# Fitting a helical minibinder to an FeS cluster biogenesis domain

A glycine lies between a methionine and a phenylalanine on one strand of the target, an FeS cluster biogenesis domain-containing protein from Candidatus Lambdaproteobacteria. Having no side chain, it leaves room for a partner to approach the backbone.

Target sequence: MFVITQRAAEQFLAALQEMPEEGLALRIFARRAEKGMAYNMGFDKAQAGDLEYQISGINVVVDPETDHNVTDMMIDFGQLDGAEQFIFANPQDQDPETCGSTAGSSSCGSGCTCG

Starting minibinder, 63 residues: SRKRRVIRIFLRNLERSVRQFYEMLRRRGGEDDEEEIRRIMRMFRYFIRFNIIVLLRILRRLQ

In silico complex, binder last:
């Protein structure tokens, strides 16, 4: 199960009011990428095979792969890196231990660059 | 500026979304998935509308 804060829910619901269609849900994708997790979110309608949740007054739909990837994740909205944006705080994202046993801590590339 | 940073973040997120949707379509290289391709394109249009609405709301607050 994952969490959507009130701030994030308000942003989605405000955007939903601008849509002419009814029955739209919040669709979330989370796919493992080469550097952590790749997220997308937007409007969609529920499909057969989706997992459906009611979170903070929002109908949320995820495919089974995403359901696994978002366990214990939090979606927030606020200031990050100097700008308002959606924030995905996921315990499964960017595990520094995957940088190897010889991590110079500042390198993640072929010798690992982190930043 | 704050507006420039917000737009930069939006563009980065848009690039990620486009790449993800492109990969979904590419993996459907067979032509017997016409309904699934139509569904993916519909989903992409909904994603774009959501992100644009959110962007415009943020920019309006920065004025």
């Amino acid at each position: 199960m994952f969490v959507i804060t009130q701030r994030a829910a308000e942003q989605f619901l405000a955007a939903l009011q601008e849509m002419p269609e009814e029955g739209l849900a919040l669709r979330i994708f989370a796919r493992r990428a080469e550097k952590g997790m790749a997220y997308n979110m937007g409007f969609d309608k529920a499909q057969a095979g989706d997992l459906e949740y009611q979170i903070s007054g929002i109908n949320v739909v995820v495919d089974p792969e995403t359901d696994h990837n978002v366990t214990d994740m939090m979606i927030d909205f606020g200031q990050l890196d100097g700008a308002e944006q959606f924030i995905f705080a996921n315990p499964q994202d960017q595990d520094p231990e995957t940088c190897g046993s010889t991590a110079g801590s500042s390198s993640c590339g072929s010798g690992c660059t982190c930043g | 500026s704050r507006k420039r940073r917000v737009i930069r973040i939006f563009l980065r997120n848009l690039e990620r979304s486009v790449r993800q949707f492109y990969e979904m379509l590419r993996r459907r290289g067979g032509e017997d998935d016409e309904e699934e391709i139509r569904r993916i394109m519909r989903m992409f249009r909904y994603f774009i509308r959501f992100n644009i609405i959110v962007l415009l709301r943020i920019l309006r607050r920065l004025q």

Binder helix 2 covers that glycine, target G42, with F47 and F50, while helix 1 runs from target G82 and A83 toward N40 and F29. All structures and outcomes here are computed predictions, with no affinity measurements behind them. Each step makes a pair of replacements in the best design so far and is judged against it.

## The rim near target E84 and M19

Step 1 makes V6T and F10Y in helix 1, and the pair is predicted to stabilize the complex. Binder F10 has no steady partner, whereas tyrosine, with its added hydroxyl, hydrogen-bonds to the backbone of target E84 and rests against Q85. Threonine only grazes target A83, where valine packs. Elsewhere, binder Q20 gains target F29, and binder R57 forms a salt bridge with target E18. The tyrosine is a plausible contributor, though its effect is not isolated. Both replacements carry forward.

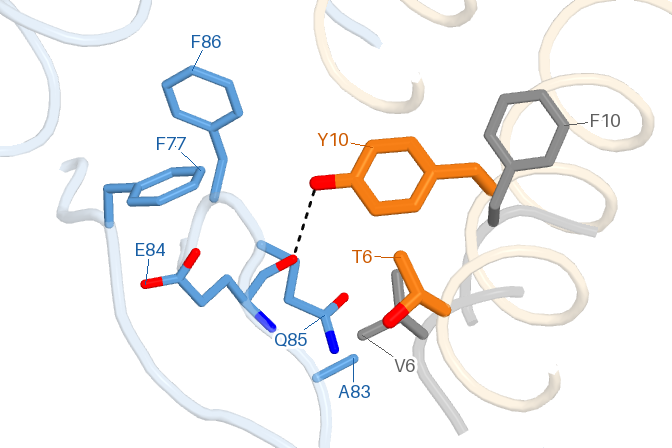
F10Y and V6T near target A83, E84 and Q85, with old side chains gray, new ones orange and target residues blue. Here and below, any dashes link polar atoms that lie close in one sampled model; some don't hold up in repeat predictions, and the text doesn't count them.

In step 2, R16E and I53V are predicted to destabilize the complex and are dropped. On helix 1, R16 hydrogen-bonds to the backbone of target Y39, while glutamate finds no lasting partner. On helix 2, valine keeps isoleucine's contacts with target A15 and E18 but, a carbon smaller, misses M19. Either loss could matter.

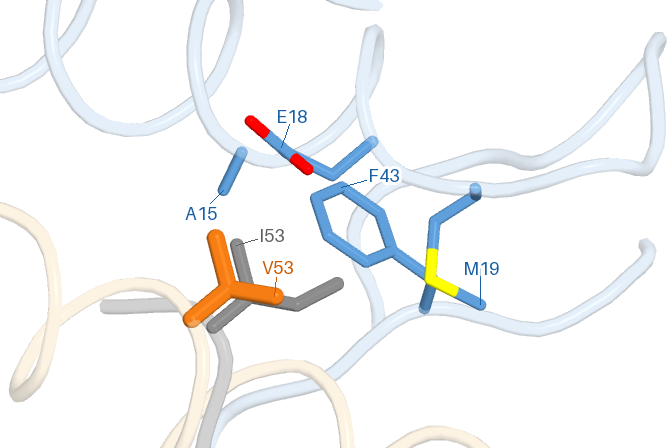
I53V beside target A15, E18 and M19.

## The hydrophobic center around target G42

Step 3 pairs F50L with R61K, both in helix 2, and is predicted to destabilize the complex greatly. Binder F50 nestles among target F12, M41, G42, F43 and F86, and leucine loses the aromatic partners F12 and F86. Since lysine preserves arginine's salt bridge to target E84, the missing ring is the likelier cause. Neither replacement is kept.

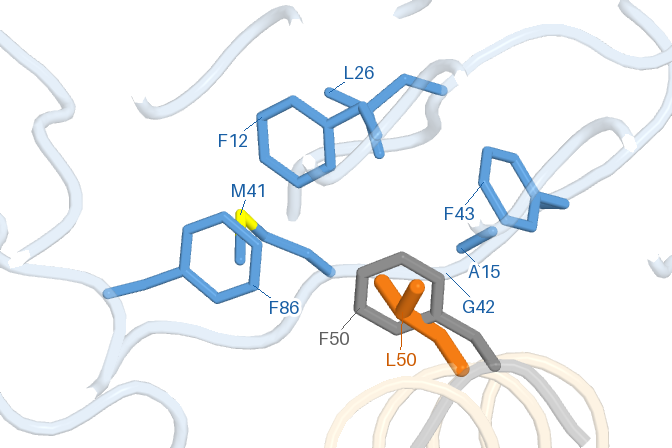
F50L among target F12, M41, G42, F43 and F86.

R49M accompanies F50L in step 4, which is predicted to destabilize the complex and is also set aside. Here leucine holds on to target F12 but still misses F86. Methionine at binder position 49 keeps target M19 and adds P20, giving up arginine's salt bridge to E21. Binder R57 also loses target E18. The retained F12 contact may help explain why the penalty is smaller than in step 3.

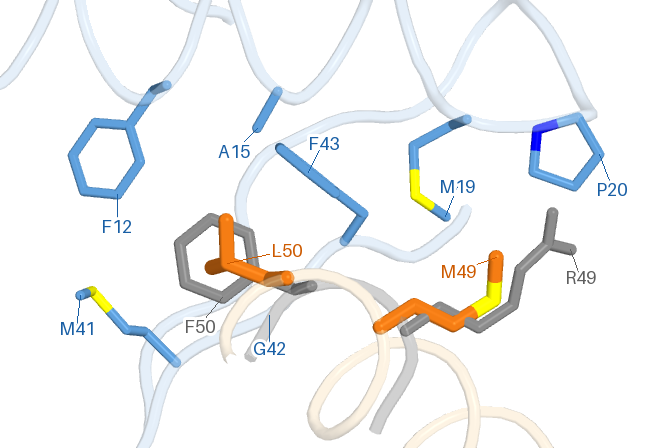
F50L and R49M with target F12, M19, P20 and F43.

Step 5 tries M43N and F50M in helix 2, a combination predicted to destabilize the complex strongly. Methionine at 50, like leucine, fails to reach target F86. The short, polar asparagine at 43 keeps target F29 but loses D44. The binder shifts, and its Y46 leaves target M19 and L24, so the damage may extend beyond the replaced positions. The pair is discarded.

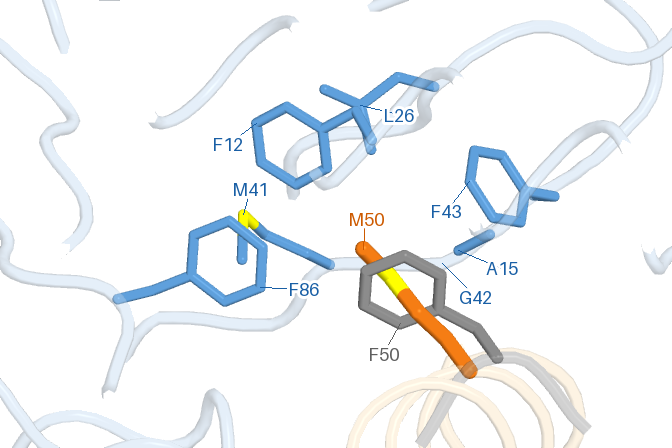
F50M amid target F12, M41, F43 and F86.

With F47Y and R60H, step 6 is predicted to destabilize the complex markedly, and neither stays. Binder F47 lies across target R27, F29, N40, M41 and G42. Tyrosine keeps all but F29, perhaps because its hydroxyl needs room or a polar partner. Farther along helix 2, histidine loses R60's salt bridge to target E18, an equally possible cause.

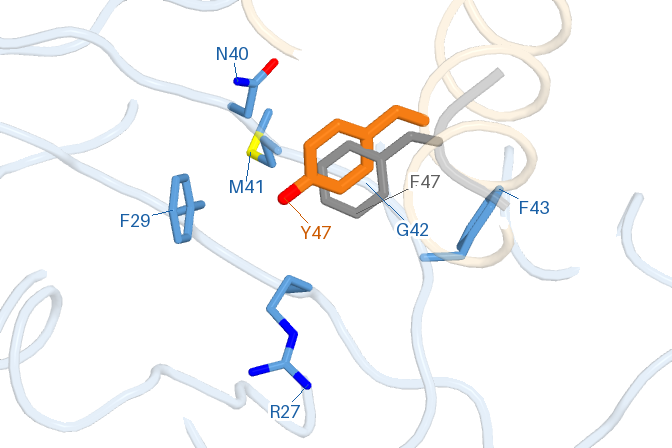
F47Y against target R27, F29, N40 and G42.

Step 7 introduces I9F and F50R, which are predicted to destabilize the complex severely and are rejected. The binder can no longer be placed reliably, so its new contacts are unknown. Putting a charge into F50's hydrophobic surroundings is probably costly, though a bulky ring where binder I9 meets target Q85 could also interfere.

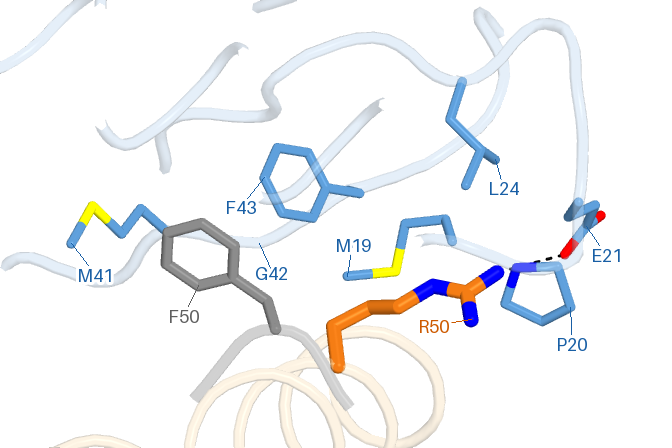
F50R with target M19, E21, L24 and F43.

For step 8, F50I and R57Y are likewise predicted to destabilize the complex severely, and the best design so far stands. Again the modelled placement is too uncertain to read. Branched isoleucine may be a poor substitute for a flat ring, and neutral tyrosine cannot reproduce binder R57's salt bridge to target E18.

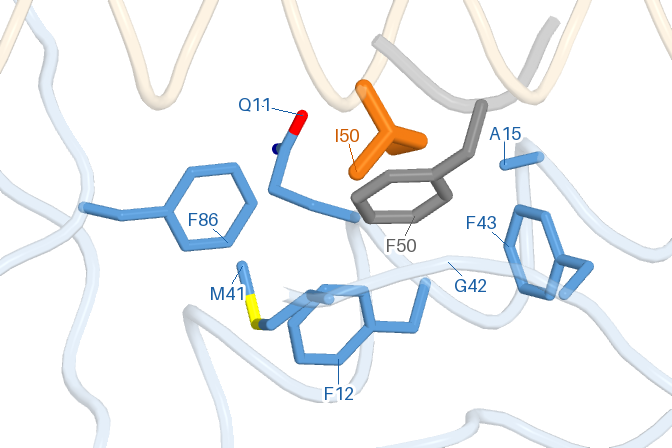
F50I with target F12, A15, F43 and F86.

## The flanks at target E21, N40 and Q85

Step 9 makes Q20T and R49K, leaving the predicted stability of the complex about the same. On helix 1, threonine trades glutamine's packing against target F29 and N40 for a hydrogen bond to N40. Lysine at 49 still leans on target M19 but lacks the E21 salt bridge, suggesting that the bridge is dispensable or its loss is offset. The pair is not adopted.

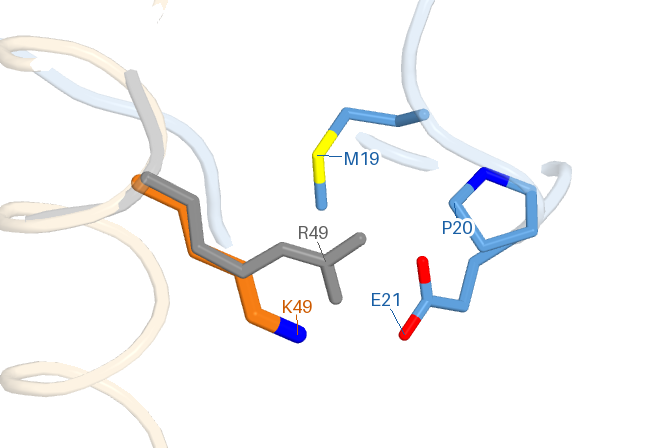
R49K beside target M19, P20 and E21.

In step 10, I9V and Y22R in helix 1 are predicted to stabilize the complex. Valine touches target Q85 just as isoleucine does, and neither residue at 22 steadily meets the target. Binder T6 gains a hydrogen bond to the backbone of target E84, while binder Y10 loses its packing against Q85. These contacts do not clearly explain the gain. Both replacements join T6 and Y10 in the best design so far.

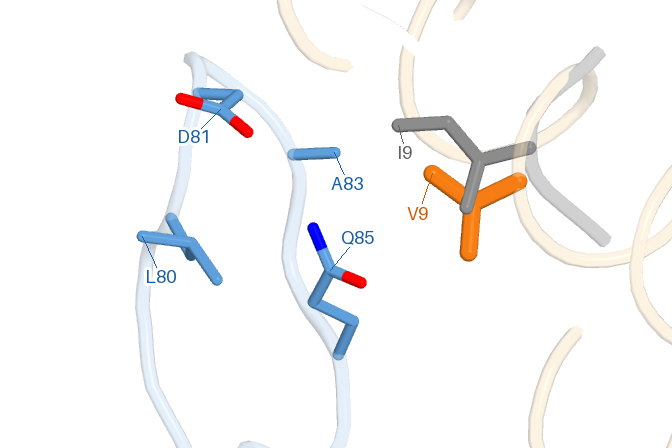
I9V near target D81, A83 and Q85.

## The strands from target F29 to D44

Step 11 combines F21Y with F50L and is predicted to destabilize the complex greatly, so it is abandoned. On helix 1, F21 only brushes target F29, whereas tyrosine settles against N40. Leucine again loses target F12 and F86. As the binder shifts, its V9 moves from target Q85 to A83, and its T6 and R16 lose their hydrogen bonds to the target backbone. The added N40 contact apparently cannot compensate.

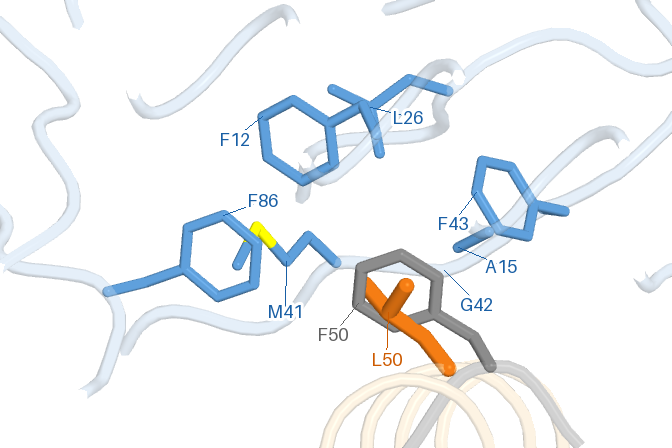
F50L surrounded by target F12, G42, F43 and F86.

M43L and I58Q, in step 12, are predicted to destabilize the complex and are not retained. Leucine at 43 keeps target F29 but exchanges D44 for R27. Near the end of helix 2, glutamine keeps target F77 and hydrogen-bonds to Q11, but loses isoleucine's packing against E84. Binder T6, V9 and R16 change contacts as in step 11. A new hydrogen bond, it seems, need not repay losses elsewhere.

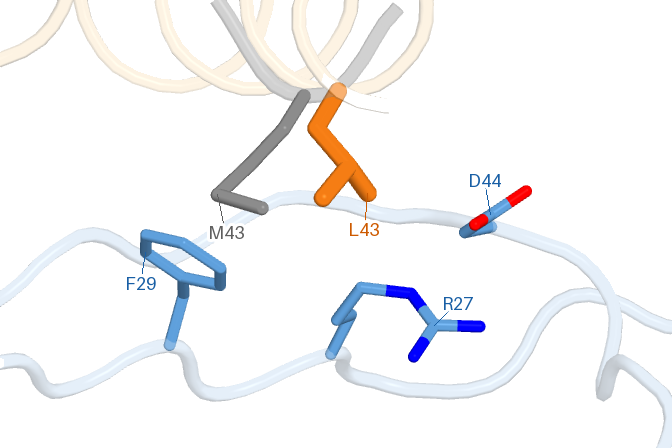
M43L near target R27, F29 and D44, with the old binder laid onto the new pose.

Step 13 tests N13L with F50L. The pair is predicted to destabilize the complex strongly and is dropped. Binder position 13 remains marginal, skimming target Q85 instead of N40. Leucine at 50 once more misses target F12 and F86, and the binder moves. Its poor showing with every companion points toward a need for the ring.

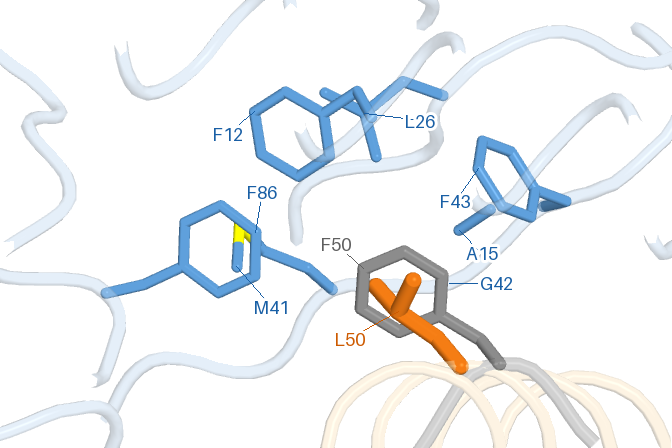
F50L facing target F12, M41, F43 and F86.

## The turn at target G82

Step 14 brings R5Y and T6E, which are predicted to destabilize the complex severely. In the best design so far, binder R5 rests on target G82, and T6 touches target A83 and bonds to the E84 backbone. The variant has no dependable placement and is rejected. Removing a positive charge and adding a negative one near target D81 and E84 may create repulsion.

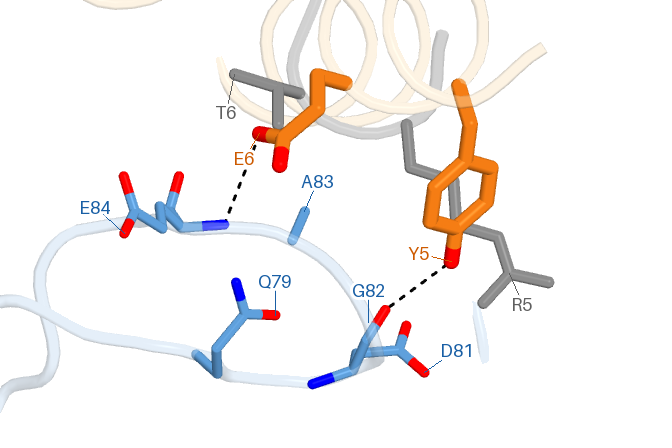
R5Y and T6E by target D81, G82, A83 and E84.

## The face of binder helix 2

In step 15, M43H and R49L are predicted to destabilize the complex greatly, and neither is kept. Histidine hydrogen-bonds to target D44 but gives up methionine's packing against F29. Leucine retains target M19 without the E21 salt bridge. Because step 9 loses that bridge with little net effect, suspicion falls more on position 43, although lysine there preserves a charge at 49 that leucine removes.

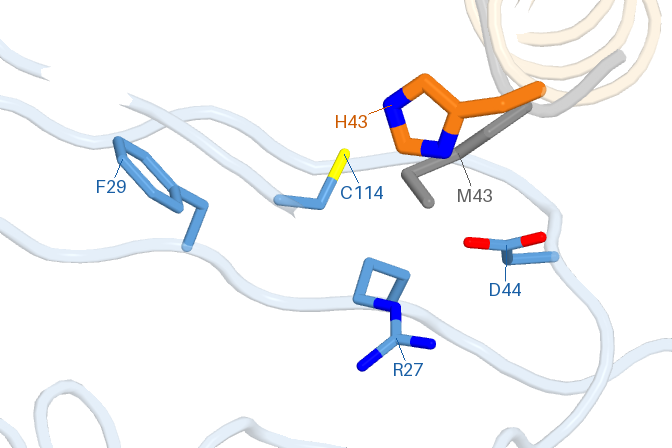
M43H next to target R27, F29 and D44.

Step 16 makes I53M and V54F, together predicted to destabilize the complex. Methionine swaps target E18 for F43, while phenylalanine extends beyond valine's partner, target F86, to Q11, A15 and F43. Yet the binder shifts and loses the hydrogen bonds from its T6 and R16. The extra bulk may push it out of register, and the pair is set aside.

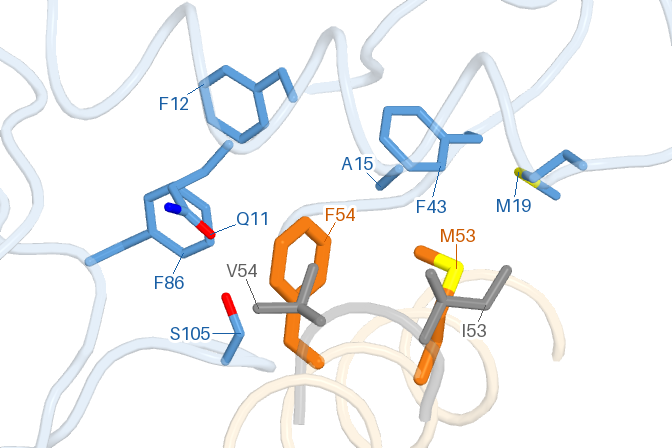
V54F and I53M among target Q11, A15, M19, F43 and F86.

With F47L and N51H, step 17 is predicted to destabilize the complex strongly and is discarded. Of the broad target patch under F47, leucine retains only N40, and histidine loses N51's faint touch on target M41. The binder moves, again breaking the T6 and R16 hydrogen bonds. Loss of the ring's flat cover over target G42 is the likeliest explanation.

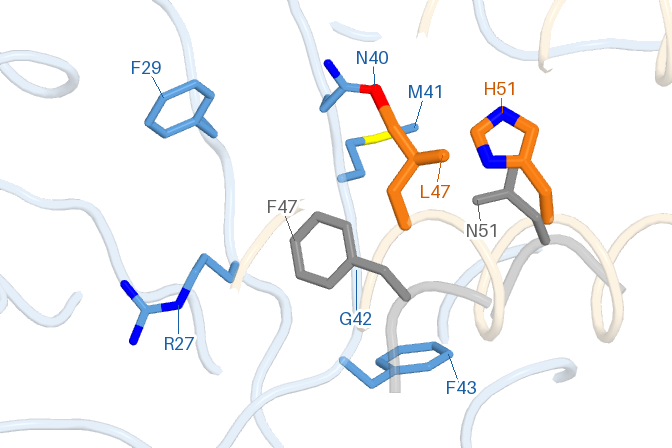
F47L and N51H over target R27, F29, N40, M41 and G42.

## The whole interface

The overall best design comes from step 10. Its replacements, V6T, I9V, F10Y and Y22R, all lie in helix 1 and together are predicted to stabilize the complex greatly relative to the start, with a confidently modelled interface.

Final sequence: SRKRRTIRVYLRNLERSVRQFREMLRRRGGEDDEEEIRRIMRMFRYFIRFNIIVLLRILRRLQ

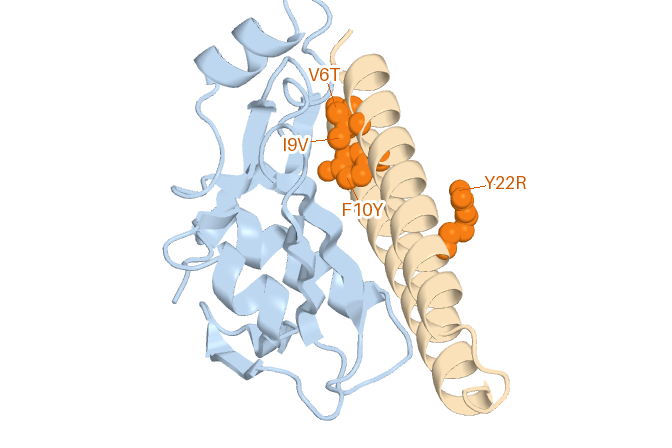
The final complex, with the target pale blue, the binder pale orange and side chains that differ from the start as orange spheres.

Because replacements come in pairs, preferences at single positions remain inferences. The predictions favor a core of binder phenylalanines: F47 lying over target N40 to G42, and F50 reaching F12 and F86. Around them, they favor methionine at 43 against target F29 and D44, and compact aliphatic side chains at 53, 54 and 58. Binder arginines at 57, 60 and 61 complement target E18 and E84.

On helix 1, the predictions favor hydrogen bonds to the target backbone, from threonine at 6 and tyrosine at 10 to E84 and from arginine at 16 to Y39, alongside valine at 9 and arginine at 22. Positions 20 and 49 appear to tolerate modest change. The predictions argue against replacing either core ring, placing polar residues at 43 or 58, enlarging 54, or putting acidic side chains at 6 or 16.